Side-chain replacements in a minibinder modelled against a Streptomyces helix-turn-helix transcriptional regulator

Target sequence: MTQQDDGRELLARRILTYMEQRLSDPGLGPDRIAAAHHISRRFLYKLLAERGYTVSGWLRERRLAECLRDLADPSLAHMPVATVGSRWGFPDPAHFSHAFKSAYGMSPSEARGAGRTALGA

Starting binder sequence: MEEALREFFKDFRKLRKRFREKIKETKDPKEKRRIIRQGFELLRMYLKGLDEIIEKLREEEKKKQ

Predicted starting complex, target first:
């Protein structure tokens, strides 16, 4: 790995960390990420595409994974499904339900029910 | 670390695809709930691996500051 490739890898890692810290911010997107790292949006897309992912795809997967974890968490059992979605950057409940089911094959309500049973065991 | 994240999500997408297909094939509501429960447990266990990868990433960033 060259010095230039090492610098790109470090930048990509900083971007991942930046996104990880801000998953709950629905306004987080490519424009804000690129601005925060003083790079163009085009360079950001190229940098992540070389590594096999996009900003949008990464955020969607990470946000939905956090939602899945919250739906399984017994301390959050009384939190409405829509609130779980909005906590992690899905302010529209219909969009959240669709995105979650697209990713996991079950609705957020079905996941909530499965999590209750699993934790009860 | 970045490679571990990419490989994790590659495998996770494959797992989710198999699970989605199994749910789609199932018409009986009781059997569908059972399949969802089993798949949810597997997905949740898989996410524990993601937590470990992310935690290592955070720890490495702390050391460099």
């Amino acid at each position: 790995m060259t010095q230039q490739d090492d610098g790109r890898e470090l930048l990509a890692r900083r971007i991942l960390t930046y996104m990880e810290q801000r998953l709950s911010d629905p306004g987080l997107g490519p424009d804000r990420i690129a601005a925060a790292h003083h790079i163009s949006r085009r360079f950001l897309y190229k940098l992540l595409a070389e590594r096999g992912y996009t900003v949008s795809g990464w955020l969607r997967e990470r946000r939905l994974a956090e939602c899945l974890r919250d739906l399984a968490d017994p301390s959050l059992a009384h939190m409405p499904v829509a609130t779980v979605g909005s906590r992690w950057g899905f302010p529209d409940p219909a969009h959240f339900s669709h995105a979650f089911k697209s990713a996991y094959g079950m609705s957020p309500s079905e996941a909530r029910g499965a999590g209750r049973t699993a934790l009860g065991a | 670390m970045e490679e571990a994240l990419r490989e994790f999500f590659k495998d996770f997408r494959k797992l989710r695809k198999r699970f989605r297909e199994k749910i789609k094939e199932t018409k009986d509501p009781k059997e569908k709930r059972r399949i969802i429960r089993q798949g949810f447990e597997l997905l949740r266990m898989y996410l524990k691996g993601l937590d470990e990868i992310i935690e290592k990433l955070r720890e490495e960033e702390k050391k460099k500051q």

The site on the regulator combined a hydrophobic surface, including W58, A65, L68, Y104 and M106, with charged residues such as R13, E20, R51, E61 and R69. The 65-residue binder lay across it as two helices. The first ran from target R51 past W58 to Y104, and the second returned from target A114 past L68 to R13. All structures and binding effects described here were predicted by computation, and none was measured in a laboratory.

Each trial was compared with the reference, meaning the best design up to that point, initially the starting binder. Replacements always refer to the binder, and those made together could not be credited individually.

In trial 1, L5H/R16F/I23L sent predicted binding sharply downward. The variant could not be placed reliably on the target, so only the former contacts could be examined. In the binder's first helix, L5 had rested against target W58, I23 against target G105, and R16 had formed a salt bridge with target E61 while lying against Y104. Phenylalanine cannot supply that charge pair, which may have contributed.

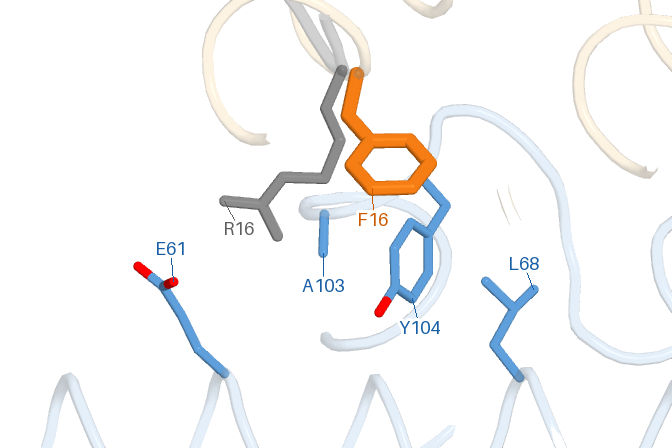
R16F is overlaid on the earlier design's pose near target E61, L68, A103 and Y104, with the old side chain gray, the new one orange and target residues blue. Here and below, any dashes link polar atoms that lie close in one sampled model; the description keeps to bonds found in a majority of the models.

With R6K/R44F, in trial 2, the complex was predicted to form far less readily, and its geometry was uncertain. Binder R6 had hydrogen-bonded to the backbone of target R51 and lain against Y53, while binder R44 had touched target A72. Lysine keeps the charge but lacks arginine's flat, branched donor group, and phenylalanine is rigid and bulky. Either difference could have mattered.

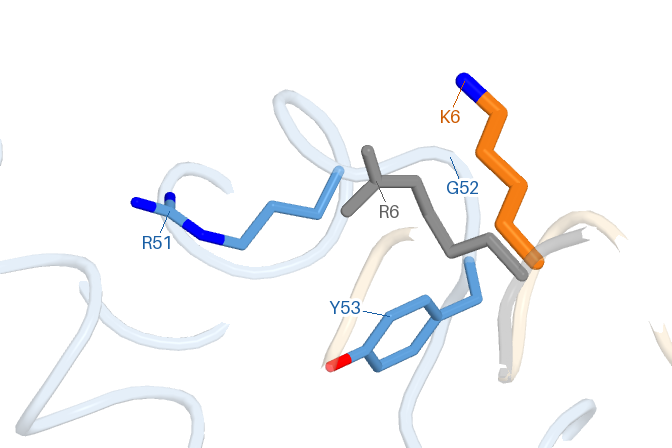
R6K is overlaid on the earlier design's pose beside target R51, G52 and Y53.

In the R37T/E41F/E60D variant of trial 3, predicted recognition of the target was much poorer, with no dependable binding mode. On the binder's second helix, R37 had reached target A114 and T117, E41 had grazed A118, and E60 had paired with target R13. The shorter threonine and aspartate might have fallen short of these partners.

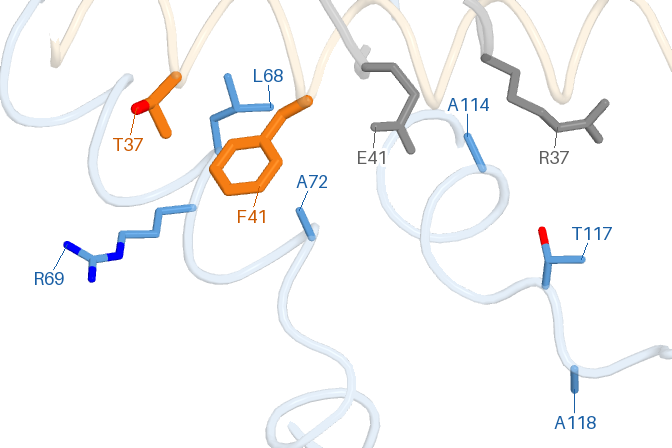
E41F and R37T are shown with target L68, R69, A72, A114, T117 and A118.

The binder with F40L/K64E, in trial 4, was expected to bind far less avidly than the reference. Binder F40 had covered a hydrophobic patch around target L68, A72, M106 and A111, and binder K64 had sat near the like charge of target R13. Leucine is still hydrophobic and glutamate complements arginine, so simple chemistry did not explain the result, and the modelled complex was too uncertain to help.

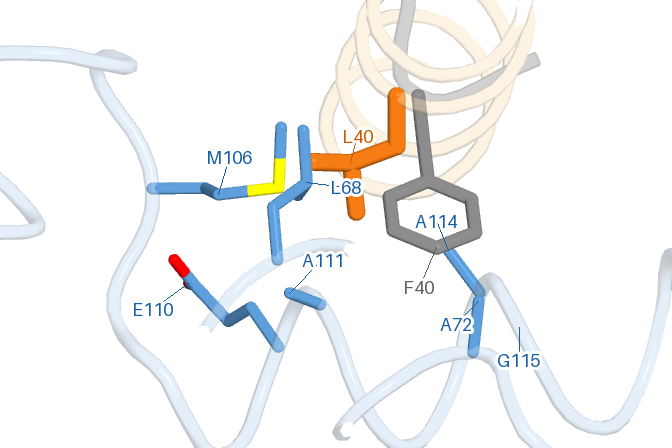
F40L is overlaid on the earlier design's pose among target L68, A72, M106, A111 and neighbouring residues.

For F9R/L57S/E61Q, in trial 5, the predicted direction of binding was steeply downward, and no trustworthy arrangement emerged. Binder F9 had nestled against target W58, E61 and R62, while binder L57 and E61 had met target R13 through nonpolar contact and a salt bridge, respectively. Losing hydrophobic surface on both helices was a plausible cause.

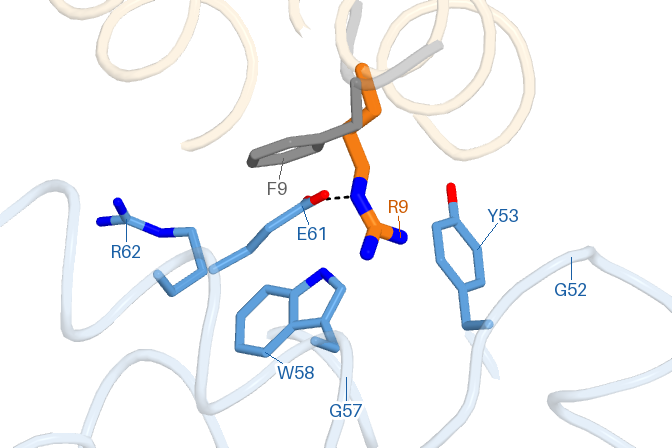
F9R is shown with target Y53, W58, E61, R62 and nearby glycines.

When the binder carried E3D/F40Y/E41N, in trial 6, the complex was predicted to form much less readily and could not be modelled with confidence. Binder E3 had made no lasting contact, and binder E41 only a marginal one with target A118. Suspicion therefore fell on tyrosine 40, whose hydroxyl would add bulk and polarity at the hydrophobic patch around target L68.

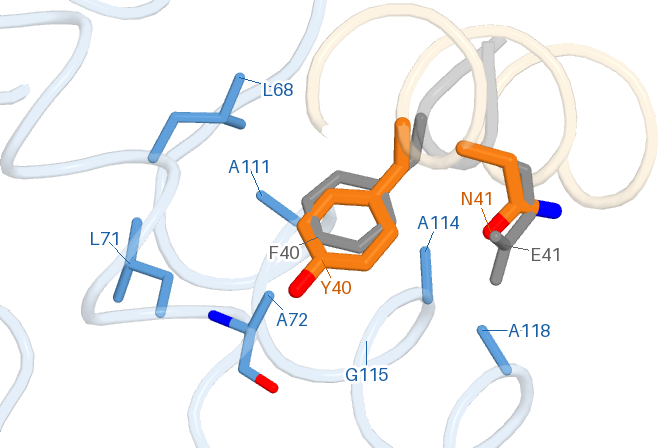
F40Y and E41N are overlaid on the earlier design's pose near target L68, A72, A111, A114 and A118.

In trial 7, the R58K/K64D variant showed better predicted recognition and became the reference. Near the binder's C terminus, D64 formed a salt bridge with target R13, where lysine had presented a like charge. Binder K58 only brushed target E20, giving up the arginine's salt bridge, while binder L57 and E61 gained contacts with target L16 and R14, respectively. The charge reversal seemed the likelier benefit, although glutamate at 64 had brought no evident help alongside F40L.

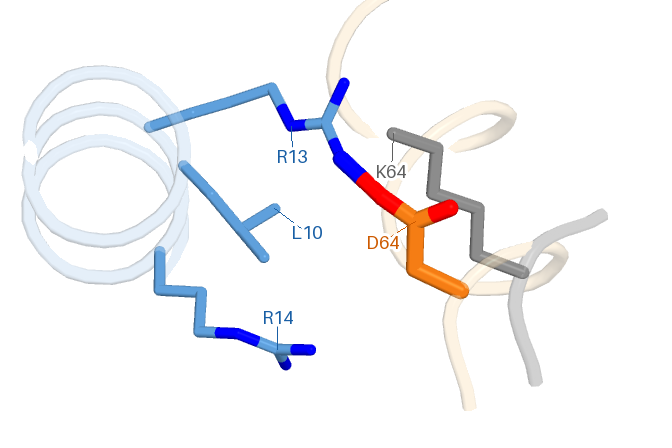
K64D is shown with target L10, R13 and R14.

The R6H/F9M/L50T binder of trial 8 was expected to bind less avidly than the reference. Binder H6 hydrogen-bonded to the backbone of target R51 and touched Y53 and W58. Binder M9 kept target W58 and R62 but lost E61, and position 50 remained marginal. Further along the first helix, binder F19 lost target Y104 and binder R20 lost its hydrogen bond to the backbone of A103, suggesting a less favorable seating of that helix.

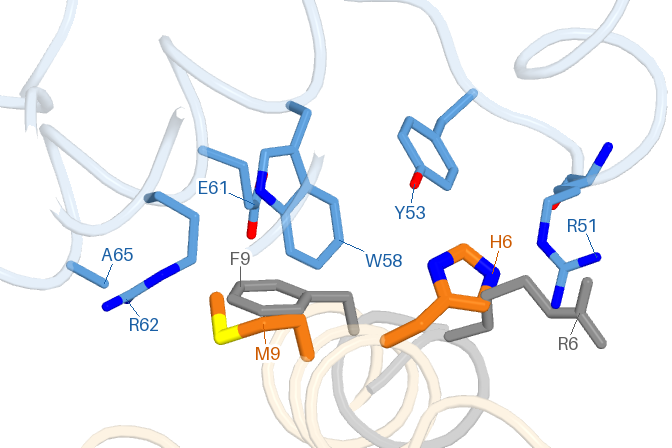
R6H and F9M are shown with target R51, Y53, W58, E61, R62 and A65.

In trial 9, F40V/E61N moved predicted binding upward and was carried forward. Binder V40 retained target L68, M106 and A111 but no longer reached A72, A114 or G115. Binder N61 exchanged salt bridges with target R13 and R14 for hydrogen bonds to R13 and T17. Binder L43 took up contact with target L68 as L47 lost it, and binder D64 reached target L10. The smaller side chains may have let the second helix settle differently, and an aromatic ring at 40 was evidently dispensable.

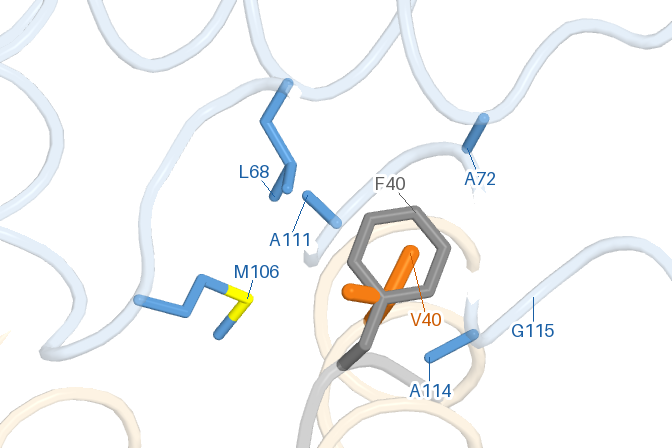
F40V is shown with target L68, A72, M106, A111, A114 and G115.

With R6D/R16T/E60D, in trial 10, the complex was predicted to form far less readily, and the binder had no well-defined position. Binder R6 and R16 had hydrogen-bonded to the target backbone at R51 and A103, respectively, and R16 had also paired with target E61. Neither new residue has arginine's reach or positive charge. The acid at binder position 60, previously paired with target R13, was shortened as well.

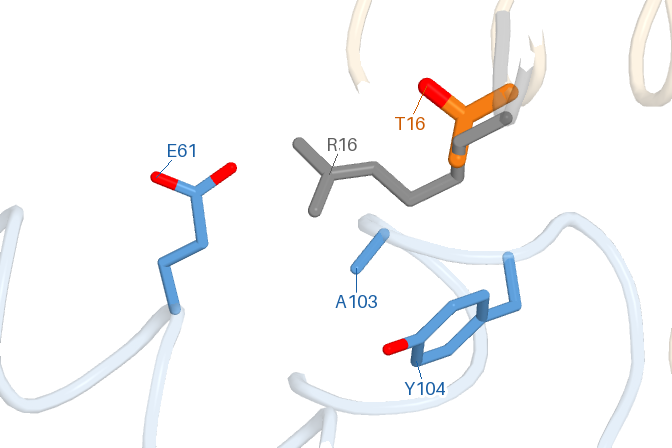
R16T is overlaid on the earlier design's pose near target E61, A103 and Y104.

In the I23V/L57F variant of trial 11, modelled recognition was poorer. Binder V23, one carbon smaller than isoleucine, made only glancing contact with the target loop at G105. Binder F57 kept the leucine's contact with target R13 and added L16. Any benefit from the ring was perhaps outweighed by the looser fit at the loop.

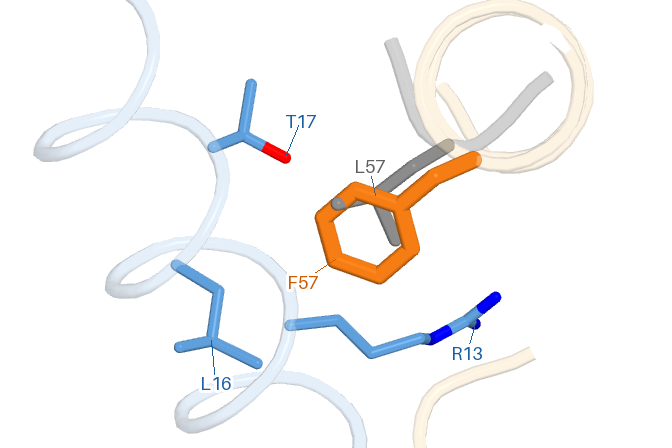
L57F is shown with target R13, L16 and T17.

The L5H/K32P/I36S binder of trial 12 was expected to bind much less avidly than the reference. Binder H5 kept target W58, touched L16 and hydrogen-bonded to E20. However, binder P32 lost the lysine's salt bridge with target E110, and binder S36 retained M106 but lost E110 and A114. These losses probably weakened the hold at the start of the second helix, which proline might also have distorted.

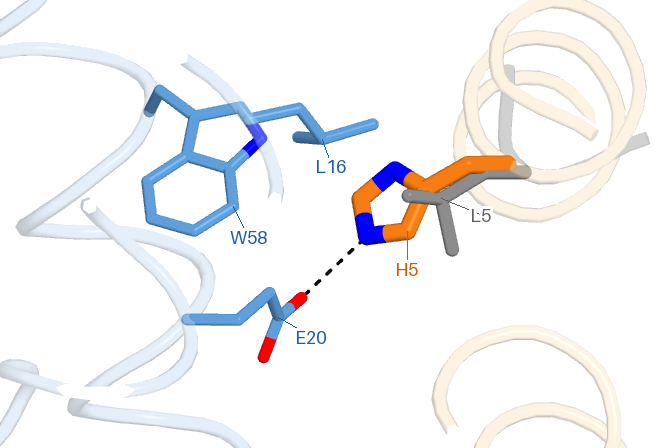
L5H is shown with target L16, E20 and W58.

For I23R/R37F/I54W, in trial 13, the predicted direction was downward. Binder R23 added a hydrogen bond to the backbone of target G105 and a salt bridge with E110. Binder F37 extended from target A114 to G115 and A118, and binder W54 spread from target E20 to L16, T17 and W58. Meanwhile, binder L5, R6 and N61 lost close contact with target W58, R51 and R13, respectively. The larger side chains may have gained their contacts by displacing existing ones.

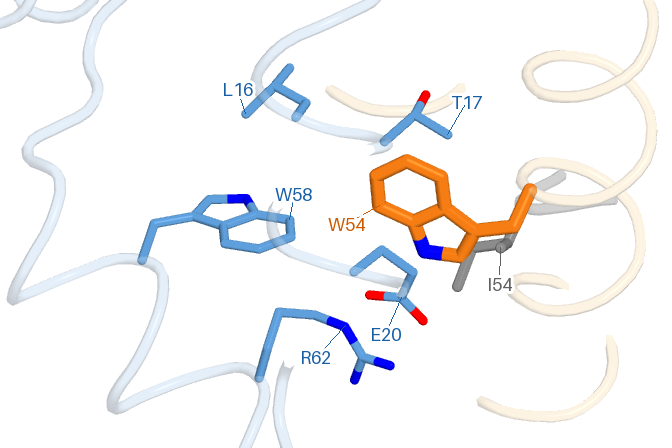
I54W is shown with target L16, T17, E20, W58 and R62.

When the binder carried R16V/I54L/D64S, in trial 14, the complex was predicted to form much less readily, with no reliable geometry. Valine could not reproduce the salt bridge from binder R16 to target E61, nor serine that from binder D64 to target R13. Removing charge pairs from both helices seemed a likelier cause than the conservative change at binder position 54, beside target E20.

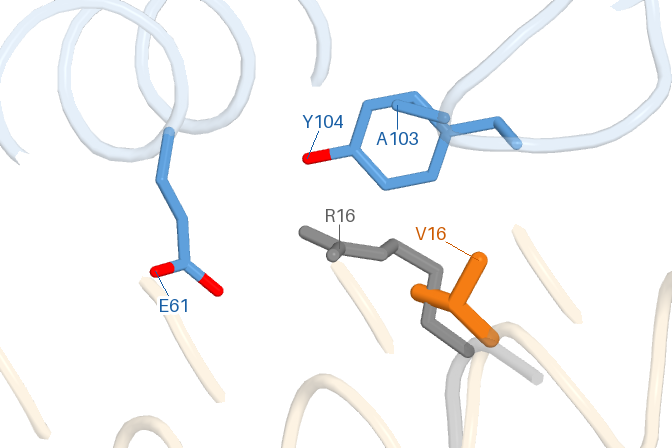
R16V is overlaid on the earlier design's pose near target E61, A103 and Y104.

In trial 15, the L50Q/L57I variant showed poorer predicted recognition. Binder Q50 stayed against target R62 and added a hydrogen bond to it, while binder I57 touched target R13 as leucine had. The contacts did not account for the decline, although isoleucine's lower helix propensity or the cost of desolvating glutamine could have contributed.

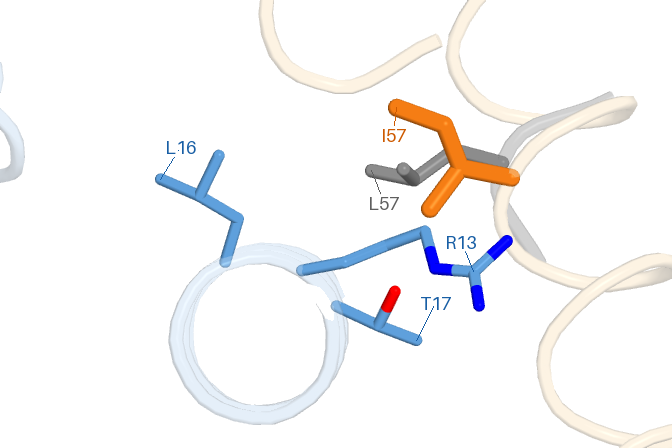
L57I is shown with target R13, L16 and T17.

The F9E/I23F binder of trial 16 was expected to bind far less avidly than the reference. Binder E9 left the surface formed by target W58 and R62, touched Y53 and lay near the like charge of target E61. Binder L5 also lost target W58. Although binder F23 reached target M106 as well as G105, this apparently could not offset an acid in place of a hydrophobic anchor.

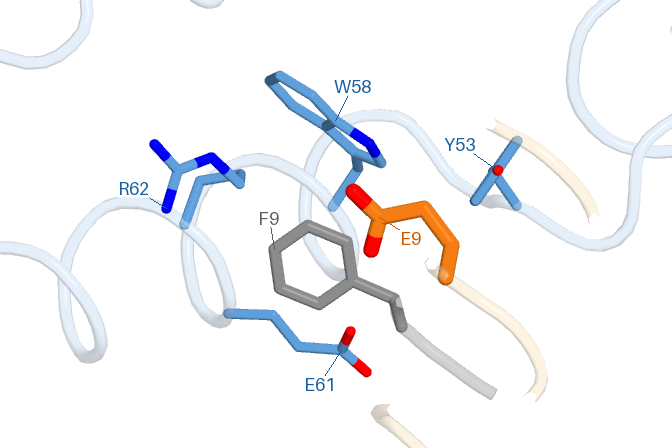
F9E is shown with target Y53, W58, E61 and R62.

In trial 17, F9I/L57F left predicted binding about level, and the reference was retained. Binder I9 kept target W58 but not E61 or R62, and binder F57 lay against target R13 as leucine had. This suggested that hydrophobic contact with W58 mattered more than aromaticity at position 9. It also pointed, without proof, to I23V as the liability in trial 11.

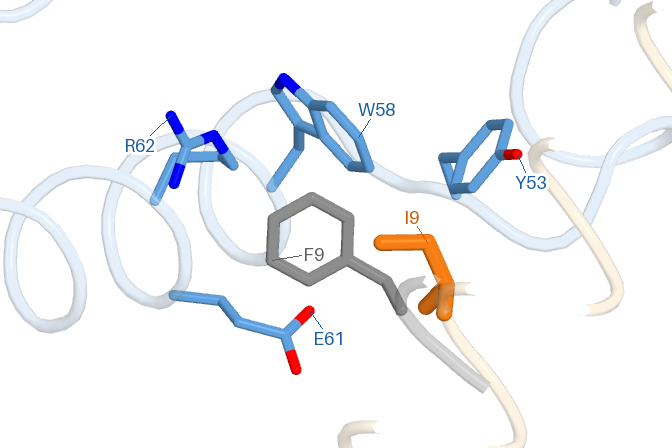
F9I is shown with target Y53, W58, E61 and R62.

With F12Y/R44L/L57M, in trial 18, the complex was predicted to form more readily, and the variant became the reference. Binder Y12 hydrogen-bonded to target Y104, which phenylalanine had only rested against. Binder L44 lay against target L68 and R69 instead of A72, plausibly extending the hydrophobic contact while removing a positive charge near R69. The flexible binder M57 kept target R13 and added L16. Binder R6 no longer lay closely against target R51 but kept its hydrogen bond to that backbone.

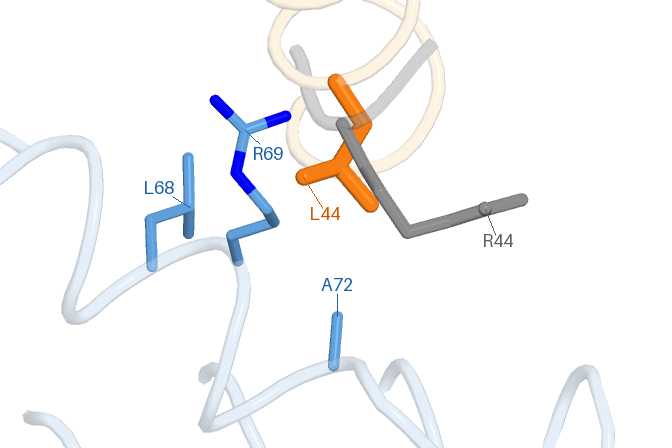
R44L is shown with target L68, R69 and A72.

The best design overall was that of trial 18, carrying F12Y/F40V/R44L/L57M/R58K/E61N/K64D. Its predicted binding was far better than that of the starting binder, and its interface was modelled with confidence.

Final binder sequence: MEEALREFFKDYRKLRKRFREKIKETKDPKEKRRIIRQGVELLLMYLKGLDEIIEKMKEENKKDQ

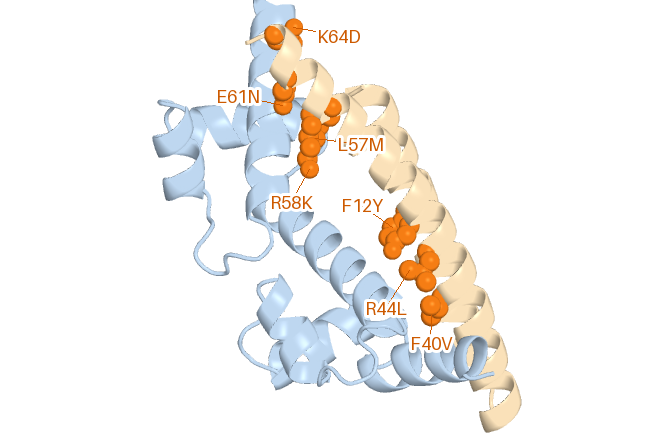
The whole final complex is shown with the target pale blue, the binder pale orange and side chains that differ from the start as orange spheres.

Taken together, the predictions favored a hydrophobic centre with matched polar groups around it. On the binder's first helix, this meant L5 and phenylalanine, or perhaps isoleucine, at 9 against target W58, tyrosine at 12 facing target Y104, and isoleucine at 23 against the G105 loop. Arginines were favored at binder positions 6, 16 and 20, where they engaged target E61 or the backbone at R51 and A103. Every variant that replaced R16 fared far worse, although each carried other changes.

On the second helix, the predictions favored aliphatic residues at 36, 40, 43 and 44 over the target surface around L68 and M106, with valine specifically at 40, and binder K32 and D51 paired with target E110 and R69. Around target R13, they favored methionine at 57, glutamate at 60, asparagine at 61 and aspartate at 64. They argued against a charge at 9, a positive residue at 64, shortening E60, and proline with serine at 32 and 36. Added bulk or new hydrogen bonds were not in themselves enough to improve predicted binding, particularly when established contacts were lost.